The starting design was a 71-residue, three-helix minibinder directed at isoform 6 of RNA-binding protein 26, or possibly a single domain of it.

Target sequence: MVSKMIIENFEALKSWLSKTLEPICDADPSALAKYVLALVKKDKSEKELKALCIDQLDVFLQKETQIFVEKLFDAVNTKSYLPPPEQPSSGSLKVEFFPHQEKDIKKEEVTICVNTLQVI

Starting design: SRERRERRKRIMERTMKYLERIPDRKISEDQVYFVIAAYKMFKEEGYERALRLIRRIYDNNREKFEEILNN

The two are predicted to dock like this:
């Protein structure tokens, strides 16, 4: 009855959010992207999540809120926030290298205000 | 421009009201991100009252902030 939004890759969505938010908000785009991600992870229907996002992001995005939220949900539903699966596959993939995606990749997050808050 | 300054003033006031409603303890993950996102805006404006409130929220929830920020 109620449709639920499906997010396949939270890191890809976070990156997409950060890039999309940067030109339209005065808040820290990386932190705001994480805020949005936390909102859409809530266990609610797509309609409820859209309404929640519009209500909660108004303080940061003002006039741009509606357009951004529509863009966000469209990106999720069409999966356009995901990177291409692989280059235009030119055929079968070689087996020579199936990197165990072991997560050698660290993060790189927001270092942040925390240091500033502690000192001054 | 005058319109831009009034817009930012309204944003600051709305954000400050939201910050005042955030509990000093047991804040949620989304509230941590909200506080971090808002910090930049208040810092750039030199909004000392908001910065003091944010410091208090941080100090009362230090482990939560550090856990989230280290990730």
């Amino acid at each position: 009855m109620v449709s639920k939004m499906i997010i396949e890759n939270f890191e890809a969505l976070k990156s997409w959010l950060s890039k999309t938010l940067e030109p339209i908000c005065d808040a820290d785009p990386s932190a705001l992207a994480k805020y949005v991600l936390a909102l859409v992870k809530k266990d609610k229907s797509e309609k409820e999540l859209k309404a929640l996002c519009i209500d909660q992001l108004d303080v940061f995005l003002q006039k741009e809120t509606q357009i951004f939220v529509e863009k966000l949900f469209d990106a999720v539903n069409t999966k356009s926030y995901l990177p291409p699966p692989e280059q235009p596959s030119s055929g079968s993939l070689k087996v020579e290298f199936f990197p165990h995606q072991e997560k050698d990749i660290k993060k790189e997050e927001v270092t942040i205000c925390v240091n500033t808050l502690q000192v001054i | 421009s005058r319109e831009r300054r009034e817009r930012r003033k309204r944003i600051m006031e709305r954000t400050m009201k939201y910050l005042e409603r955030i509990p000093d303890r047991k804040i949620s993950e989304d509230q941590v991100y909200f506080v971090i996102a808002a910090y930049k805006m208040f810092k750039e404006e030199g909004y000392e009252r908001a910065l003091r409130l944010i410091r208090r929220i941080y100090d009362n929830n230090r482990e939560k902030f550090e856990e989230i920020l280290n990730n």

Helix 2 formed the middle of the interface, laying Tyr33, Phe34, Ala37 and Met41 across a surface that included target Ala31, Leu32, Tyr35, Val59 and Phe60. Binder Asp30 formed a salt bridge with target Lys42. Helix 1 paired Arg8 and Arg14 with target Asp26 and Asp58, while helix 3 lay against the target's C-terminal segment.

All structures and effects were computed by comparing predicted complexes, and none was measured. Each mutant was built on the baseline, the best design up to that point.

## Mutant 1: F34I and R55I

With F34I and R55I in place, predicted engagement of the target was worse than for the baseline. Binder Phe34 had rested on target Tyr35, Val59 and Phe60, whereas Arg55 in helix 3 only grazed target Leu117 and Ile120. The mutant could not be placed reliably. Loss of the aromatic ring was a plausible cause, but the swaps were not separated.

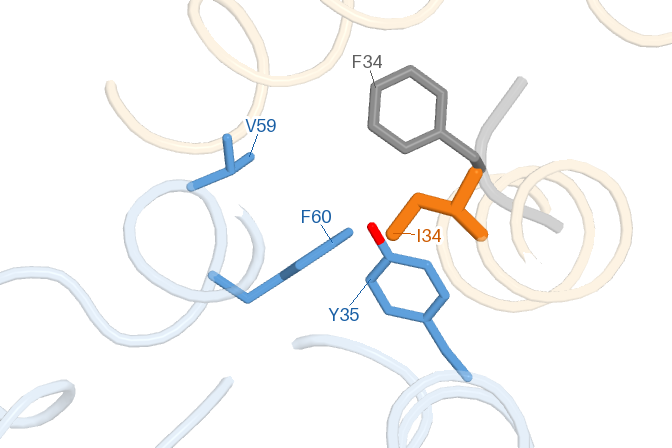
The F34I swap near target Tyr35, Val59 and Phe60, with the old side chain gray, the new one orange and target residues blue. Each close-up shows one of several predicted models, with close polar atoms joined by dashes; some don't hold up in repeat predictions, and the text doesn't count them.

## Mutant 2: M41N

The M41N mutant's modelled binding underperformed the baseline. Binder Met41 had covered target Asp26, Ala27 and Phe60, and with asparagine no dependable arrangement emerged. A short, polar amide was probably a poor substitute on this partly hydrophobic patch.

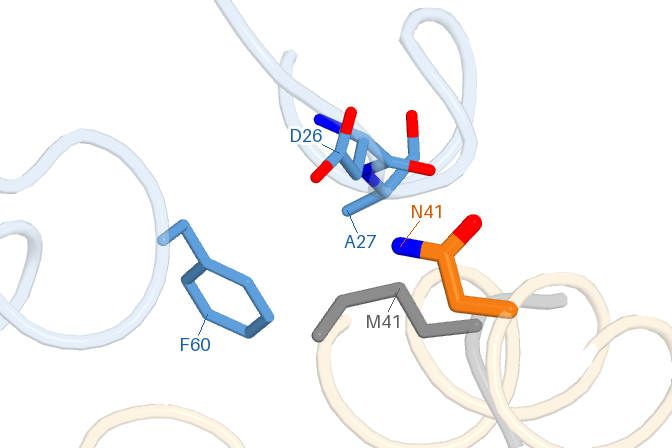
M41N, laid onto the earlier design's pose, with target Asp26, Ala27 and Phe60.

## Mutant 3: M41I

When M41I was made, predicted binding stayed about level. Isoleucine kept methionine's contacts with target Asp26, Ala27 and Phe60, although binder Ala37 lost its backbone hydrogen bond to target Asp28. Together with the asparagine result, this suggested that hydrophobic character mattered more here than exact shape. Met41 was retained.

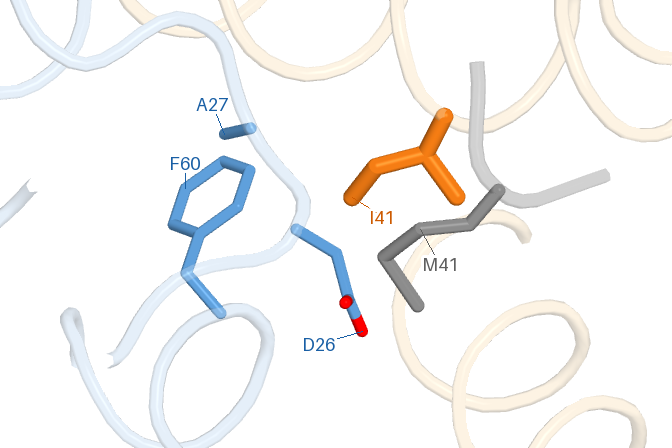
M41I with target Asp26, Ala27 and Phe60.

## Mutant 4: Y18R

Y18R, in helix 1, gave what was probably a better binder in the model. Tyrosine had scarcely reached target Tyr35 and Gln56. Arginine hydrogen-bonded to both, including the Gln56 backbone, and lay against Gln56 and Val59. Its reach and multiple donor groups apparently outweighed some packing lost by binder Phe34 and Ile36. This mutant became the baseline.

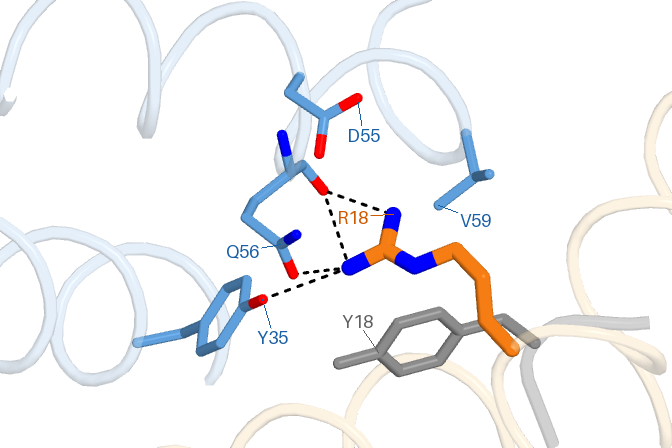
Y18R with target Tyr35, Asp55, Gln56 and Val59.

## Mutant 5: F34V

For the F34V mutant, computed affinity declined. Binder Phe34 had spanned target Tyr35 and Phe60, but valine reached only Tyr35. Binder Arg18 also lost contact with target Val59, while Ile36 regained target Ala31. Valine was probably too small to bridge the target's aromatic rings.

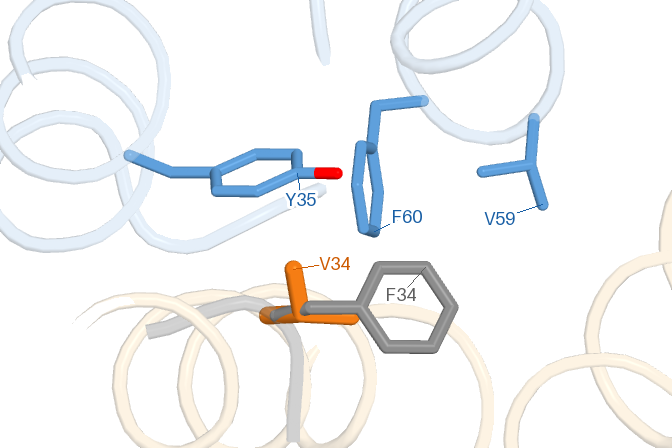
F34V with target Tyr35, Val59 and Phe60.

## Mutant 6: F34K

With F34K in place, the target was predicted to be engaged far less well than by the baseline. The ring that had joined target Tyr35 and Phe60 was gone, and the complex could not be modelled with confidence. Lysine likely added the cost of burying a charge to the loss of aromatic packing.

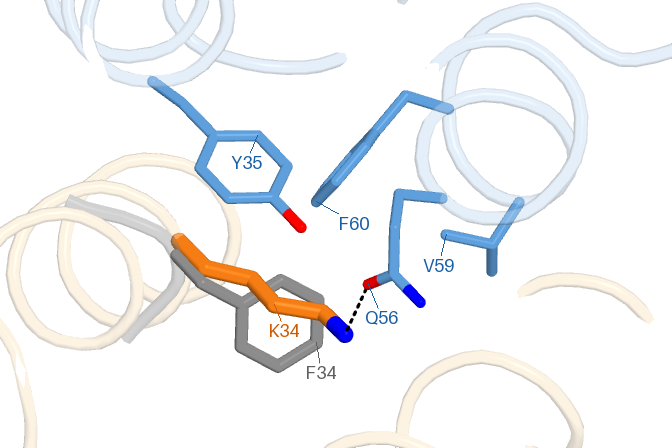
F34K with target Tyr35, Gln56, Val59 and Phe60.

## Mutant 7: R18G and I54M

Predicted binding of the mutant carrying R18G and I54M fell short of the baseline. Glycine gave up arginine's hydrogen bonds to target Tyr35 and Gln56, and may also have loosened helix 1. In helix 3, Met54 only brushed target Leu117, against which isoleucine had packed. Either swap could have contributed, and renewed contact between binder Phe34 and target Val59 did not compensate.

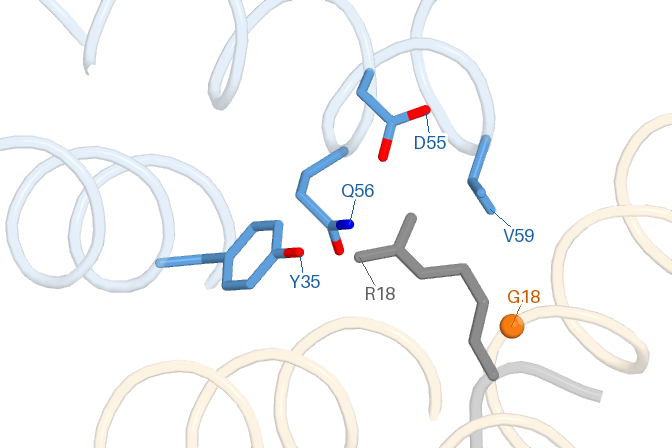
R18G with target Tyr35, Asp55, Gln56 and Val59.

## Mutant 8: K40R

Making K40R in helix 2 left modelled binding about where it was. Lysine had formed a salt bridge with target Glu109, whereas arginine lay against target Asp28. Binder Ile36 picked up target Ala31, and Tyr39 lost target Thr116. These exchanges seemed to cancel, and Lys40 was kept.

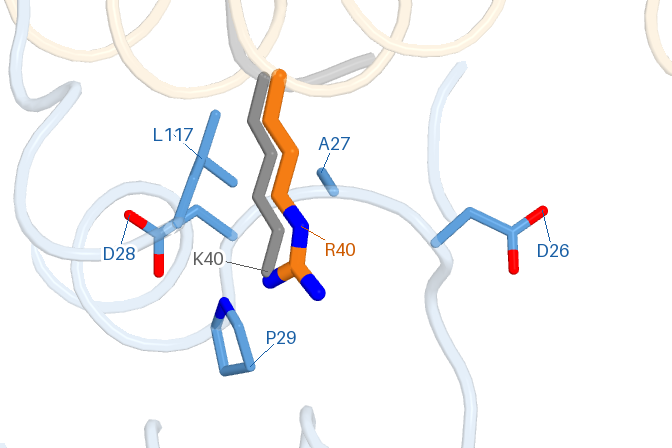
K40R, with the old binder laid onto the new pose, near target Asp26, Ala27, Asp28, Pro29 and Leu117.

## Mutant 9: D30E and L51F

Together, D30E and L51F were probably a neutral change, by prediction. Like aspartate, binder Glu30 touched target Tyr35 and formed a salt bridge with target Lys42. Phe51 in helix 3 settled against target Ile120, which leucine had hardly reached. The added contact brought no evident benefit in this pairing, and neither swap was kept.

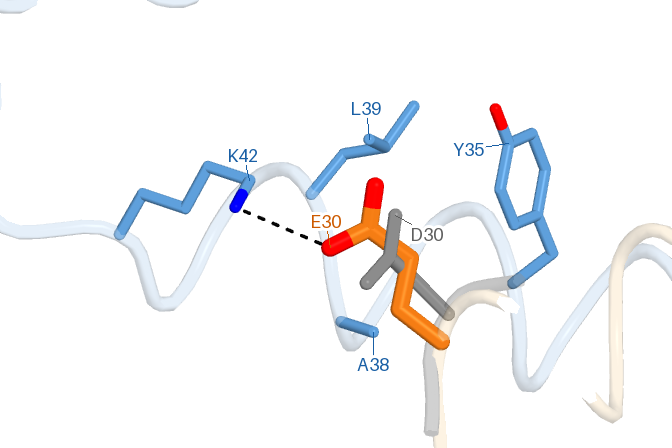
D30E with target Tyr35, Ala38, Leu39 and Lys42.

## Mutant 10: R18S

For the R18S mutant, predicted affinity dropped. Serine only skimmed target Val59 and made none of arginine's hydrogen bonds to target Tyr35 and Gln56. Since tyrosine had also done less well than arginine, neither polarity nor bulk appeared sufficient. The site seemed to need donors on a long, flexible side chain.

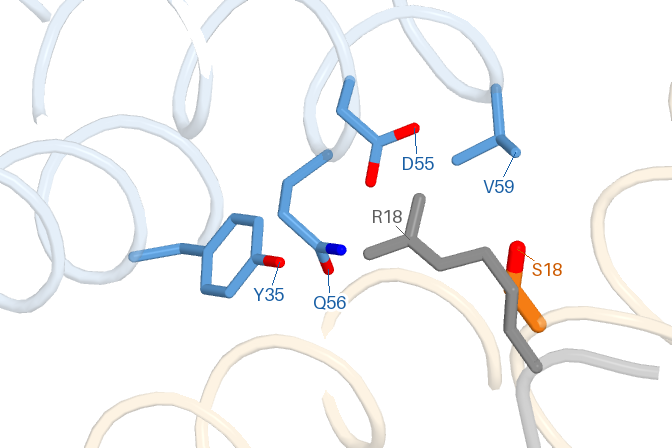
R18S with target Tyr35, Asp55, Gln56 and Val59.

## Mutant 11: S28D and N71Q

With S28D and N71Q in place, modelled engagement was better than for the baseline. Neither original residue had a consistent target contact. Binder Asp28, in the loop before helix 2, now just reached target Lys42, while the terminal Gln71 remained free. Binder Tyr33 gained target Ala38, and Ala37 lost its packing against target Phe60.

Attraction to Lys42 may have helped, but the contacts did not clearly explain the gain or assign it to either swap. Both were carried forward.

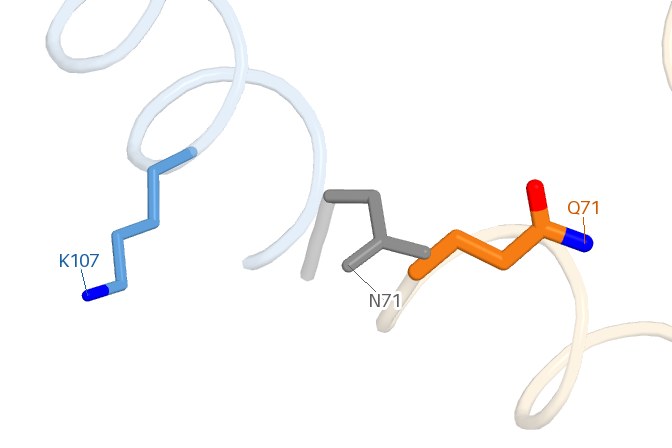
N71Q with target Lys107.

## Mutant 12: D30A

The D30A mutant's predicted binding outperformed the baseline. Binder Asp30 had lain against target Tyr35, Ala38 and Leu39 while forming a salt bridge with target Lys42. Alanine kept the Tyr35 and Ala38 contacts, and binder Asp28 took over the bridge. Binder Glu29 also paired with target Lys41, although Tyr33 lost target Ala38.

A small, helix-favoring residue probably suited this largely nonpolar spot better than an acid, at least with a neighbor available to pair with Lys42. The swap joined the baseline.

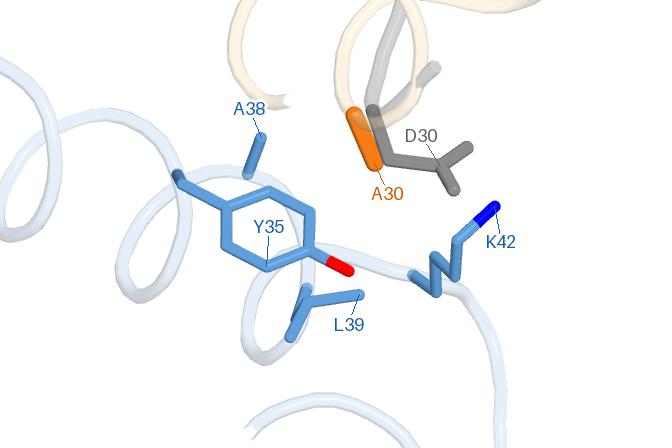
D30A with target Tyr35, Ala38, Leu39 and Lys42.

## Mutant 13: K40R

When K40R was made in this newer baseline, computed binding went down. Lysine now formed a salt bridge with target Asp28, which arginine preserved while adding contact with target Ala31. The contacts did not account for the decline. The same swap had been neutral earlier, so its effect apparently depended on the surrounding design.

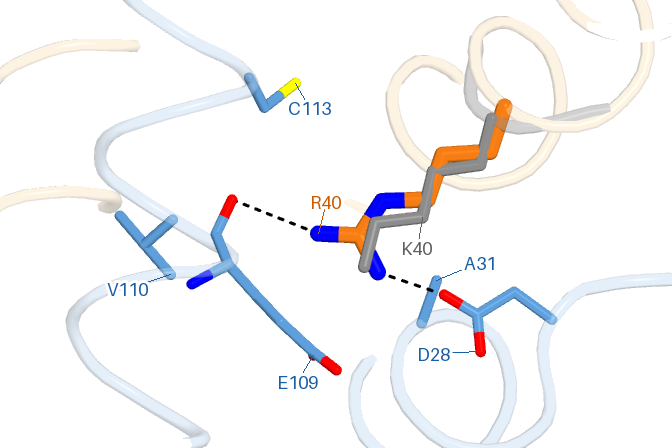
K40R with target Asp28, Ala31, Glu109, Val110 and Cys113.

## Mutant 14: A37V

A37V was predicted to yield a better binder. In the baseline, binder Ala37 made only marginal contact with target Ala31 and Phe60. Valine packed against both and against target Leu32, its extra methyl groups probably filling a hydrophobic gap. Binder Lys40 also gained target Ala31, while Ile11 lost target Asp26. This mutant became the baseline.

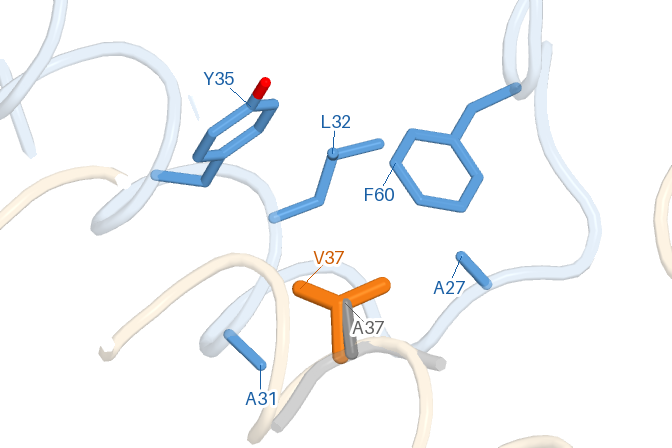
A37V with target Ala27, Ala31, Leu32, Tyr35 and Phe60.

## Mutant 15: R10K

For the R10K mutant, modelled affinity held steady. Arg10 in helix 1 had hydrogen-bonded to target Gln62, which lysine merely approached. That bond evidently contributed little, perhaps because water could replace it. The baseline was unchanged.

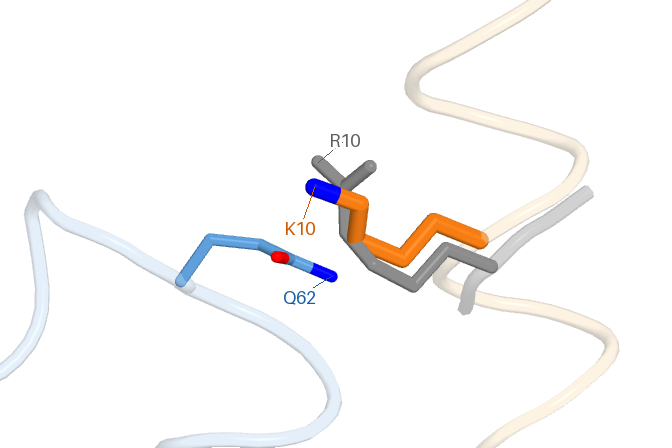
R10K with target Gln62.

## Mutant 16: R10Y and Y58L

With R10Y and Y58L in place, the target was predicted to be engaged about as well as by the baseline. Binder Tyr10 rested on target Gln62 in place of the hydrogen bond, and Leu58 in helix 3 maintained tyrosine's contact with target Leu117. Binder Met41 gained contact with target Phe60. Both positions appeared tolerant, though opposing effects could not be excluded. Neither swap was kept.

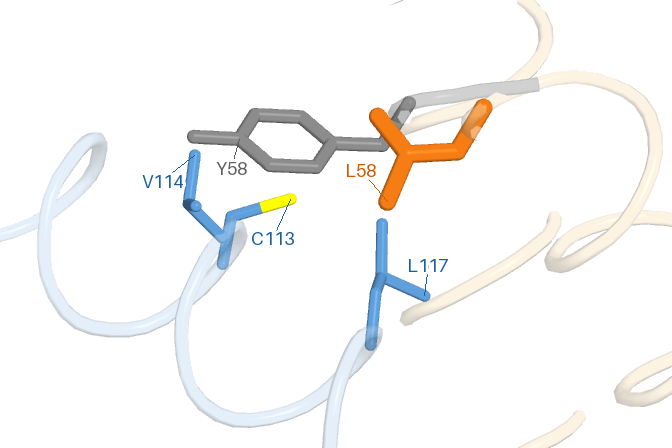
Y58L with target Cys113, Val114 and Leu117.

## Mutant 17: L69H

The L69H mutant's computed binding paralleled the baseline. Leu69, near the end of helix 3, had touched target Val110, and histidine touched both Val110 and Thr111. Elsewhere, binder Arg4 formed a salt bridge with target Asp26, and Met41 met target Phe60. The added contacts brought no clear advantage, and leucine stayed.

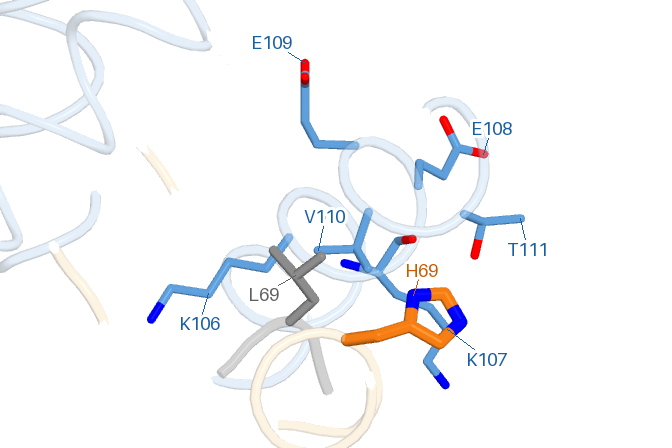
L69H with target Lys106, Lys107, Glu108, Glu109, Val110 and Thr111.

## Mutant 18: T15Y

Introducing T15Y in helix 1 lowered predicted binding. Threonine had sat just within reach of target Val59 and Phe60. Tyrosine pressed against both, but binder Arg14 lost its packing on target Asp58. The large ring may have crowded the interface and disturbed its neighbor.

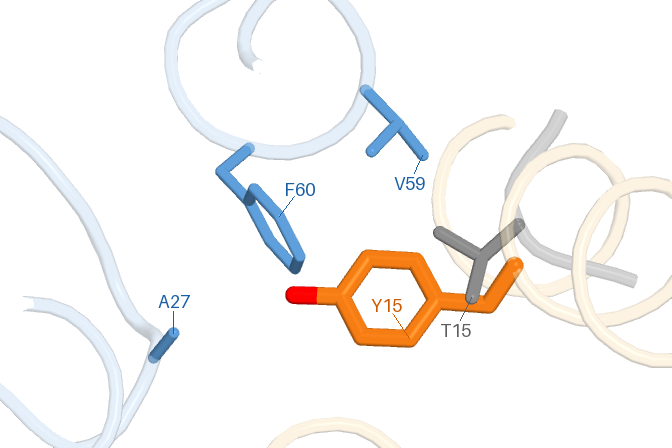
T15Y with target Ala27, Val59 and Phe60.

## Mutant 19: L69I

L69I was modelled as a probably neutral change. Isoleucine preserved leucine's contact with target Val110, and binder Arg4 again paired with target Asp26. Like the histidine result, this suggested a permissive peripheral position. The swap was not adopted.

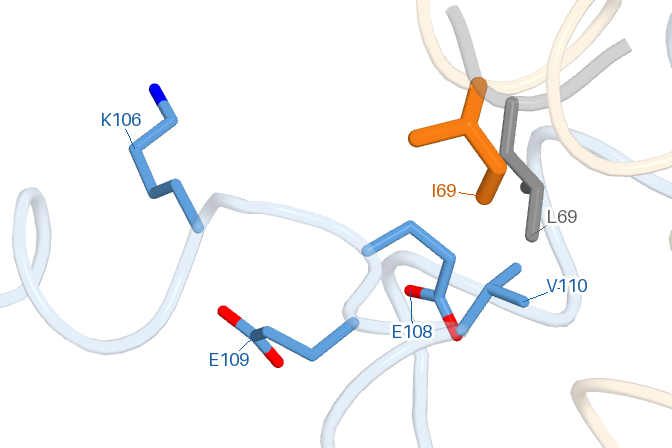
L69I with target Lys106, Glu108, Glu109 and Val110.

## The final design

The best design was mutant 14, which carried Y18R, S28D, D30A, A37V and N71Q. It was predicted to bind far better than the starting design, and its interface was modelled with confidence.

Final design: SRERRERRKRIMERTMKRLERIPDRKIDEAQVYFVIVAYKMFKEEGYERALRLIRRIYDNNREKFEEILNQ

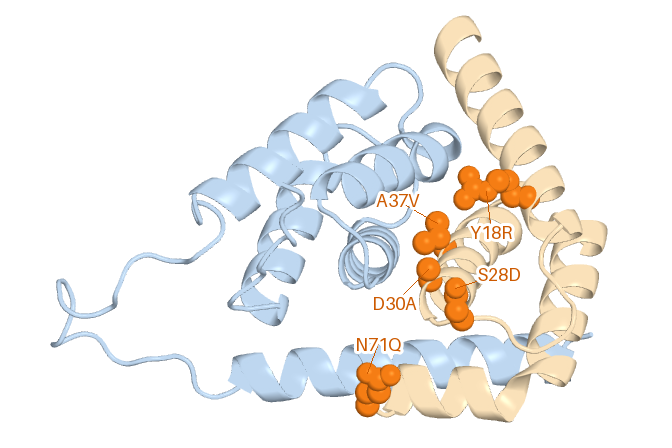
The whole final complex, with the target pale blue, the binder pale orange and side chains that differ from the start as orange spheres.

## What the target wants

The predictions favored a closely fitted hydrophobic center on binder helix 2. This meant phenylalanine at position 34 to span target Tyr35 and Phe60, valine at 37 against target Ala31, Leu32 and Phe60, and a nonpolar residue such as methionine or isoleucine at 41.

Around that center, they favored arginine at binder position 18, hydrogen-bonding to target Tyr35 and Gln56. Alanine was preferred at 30, in a design where binder Asp28 and Glu29 could pair with target Lys42 and Lys41. Binder positions 10, 58 and 69 tolerated the alternatives tried.

The predictions disfavored a smaller or charged residue at binder position 34, a short side chain at 18, asparagine at 41 and a bulky ring at 15. Arginine at 40 was at best equal to lysine. Extra contacts alone did not ensure a predicted gain, which appeared to depend on matching each side chain's size and polarity to the surface it faced.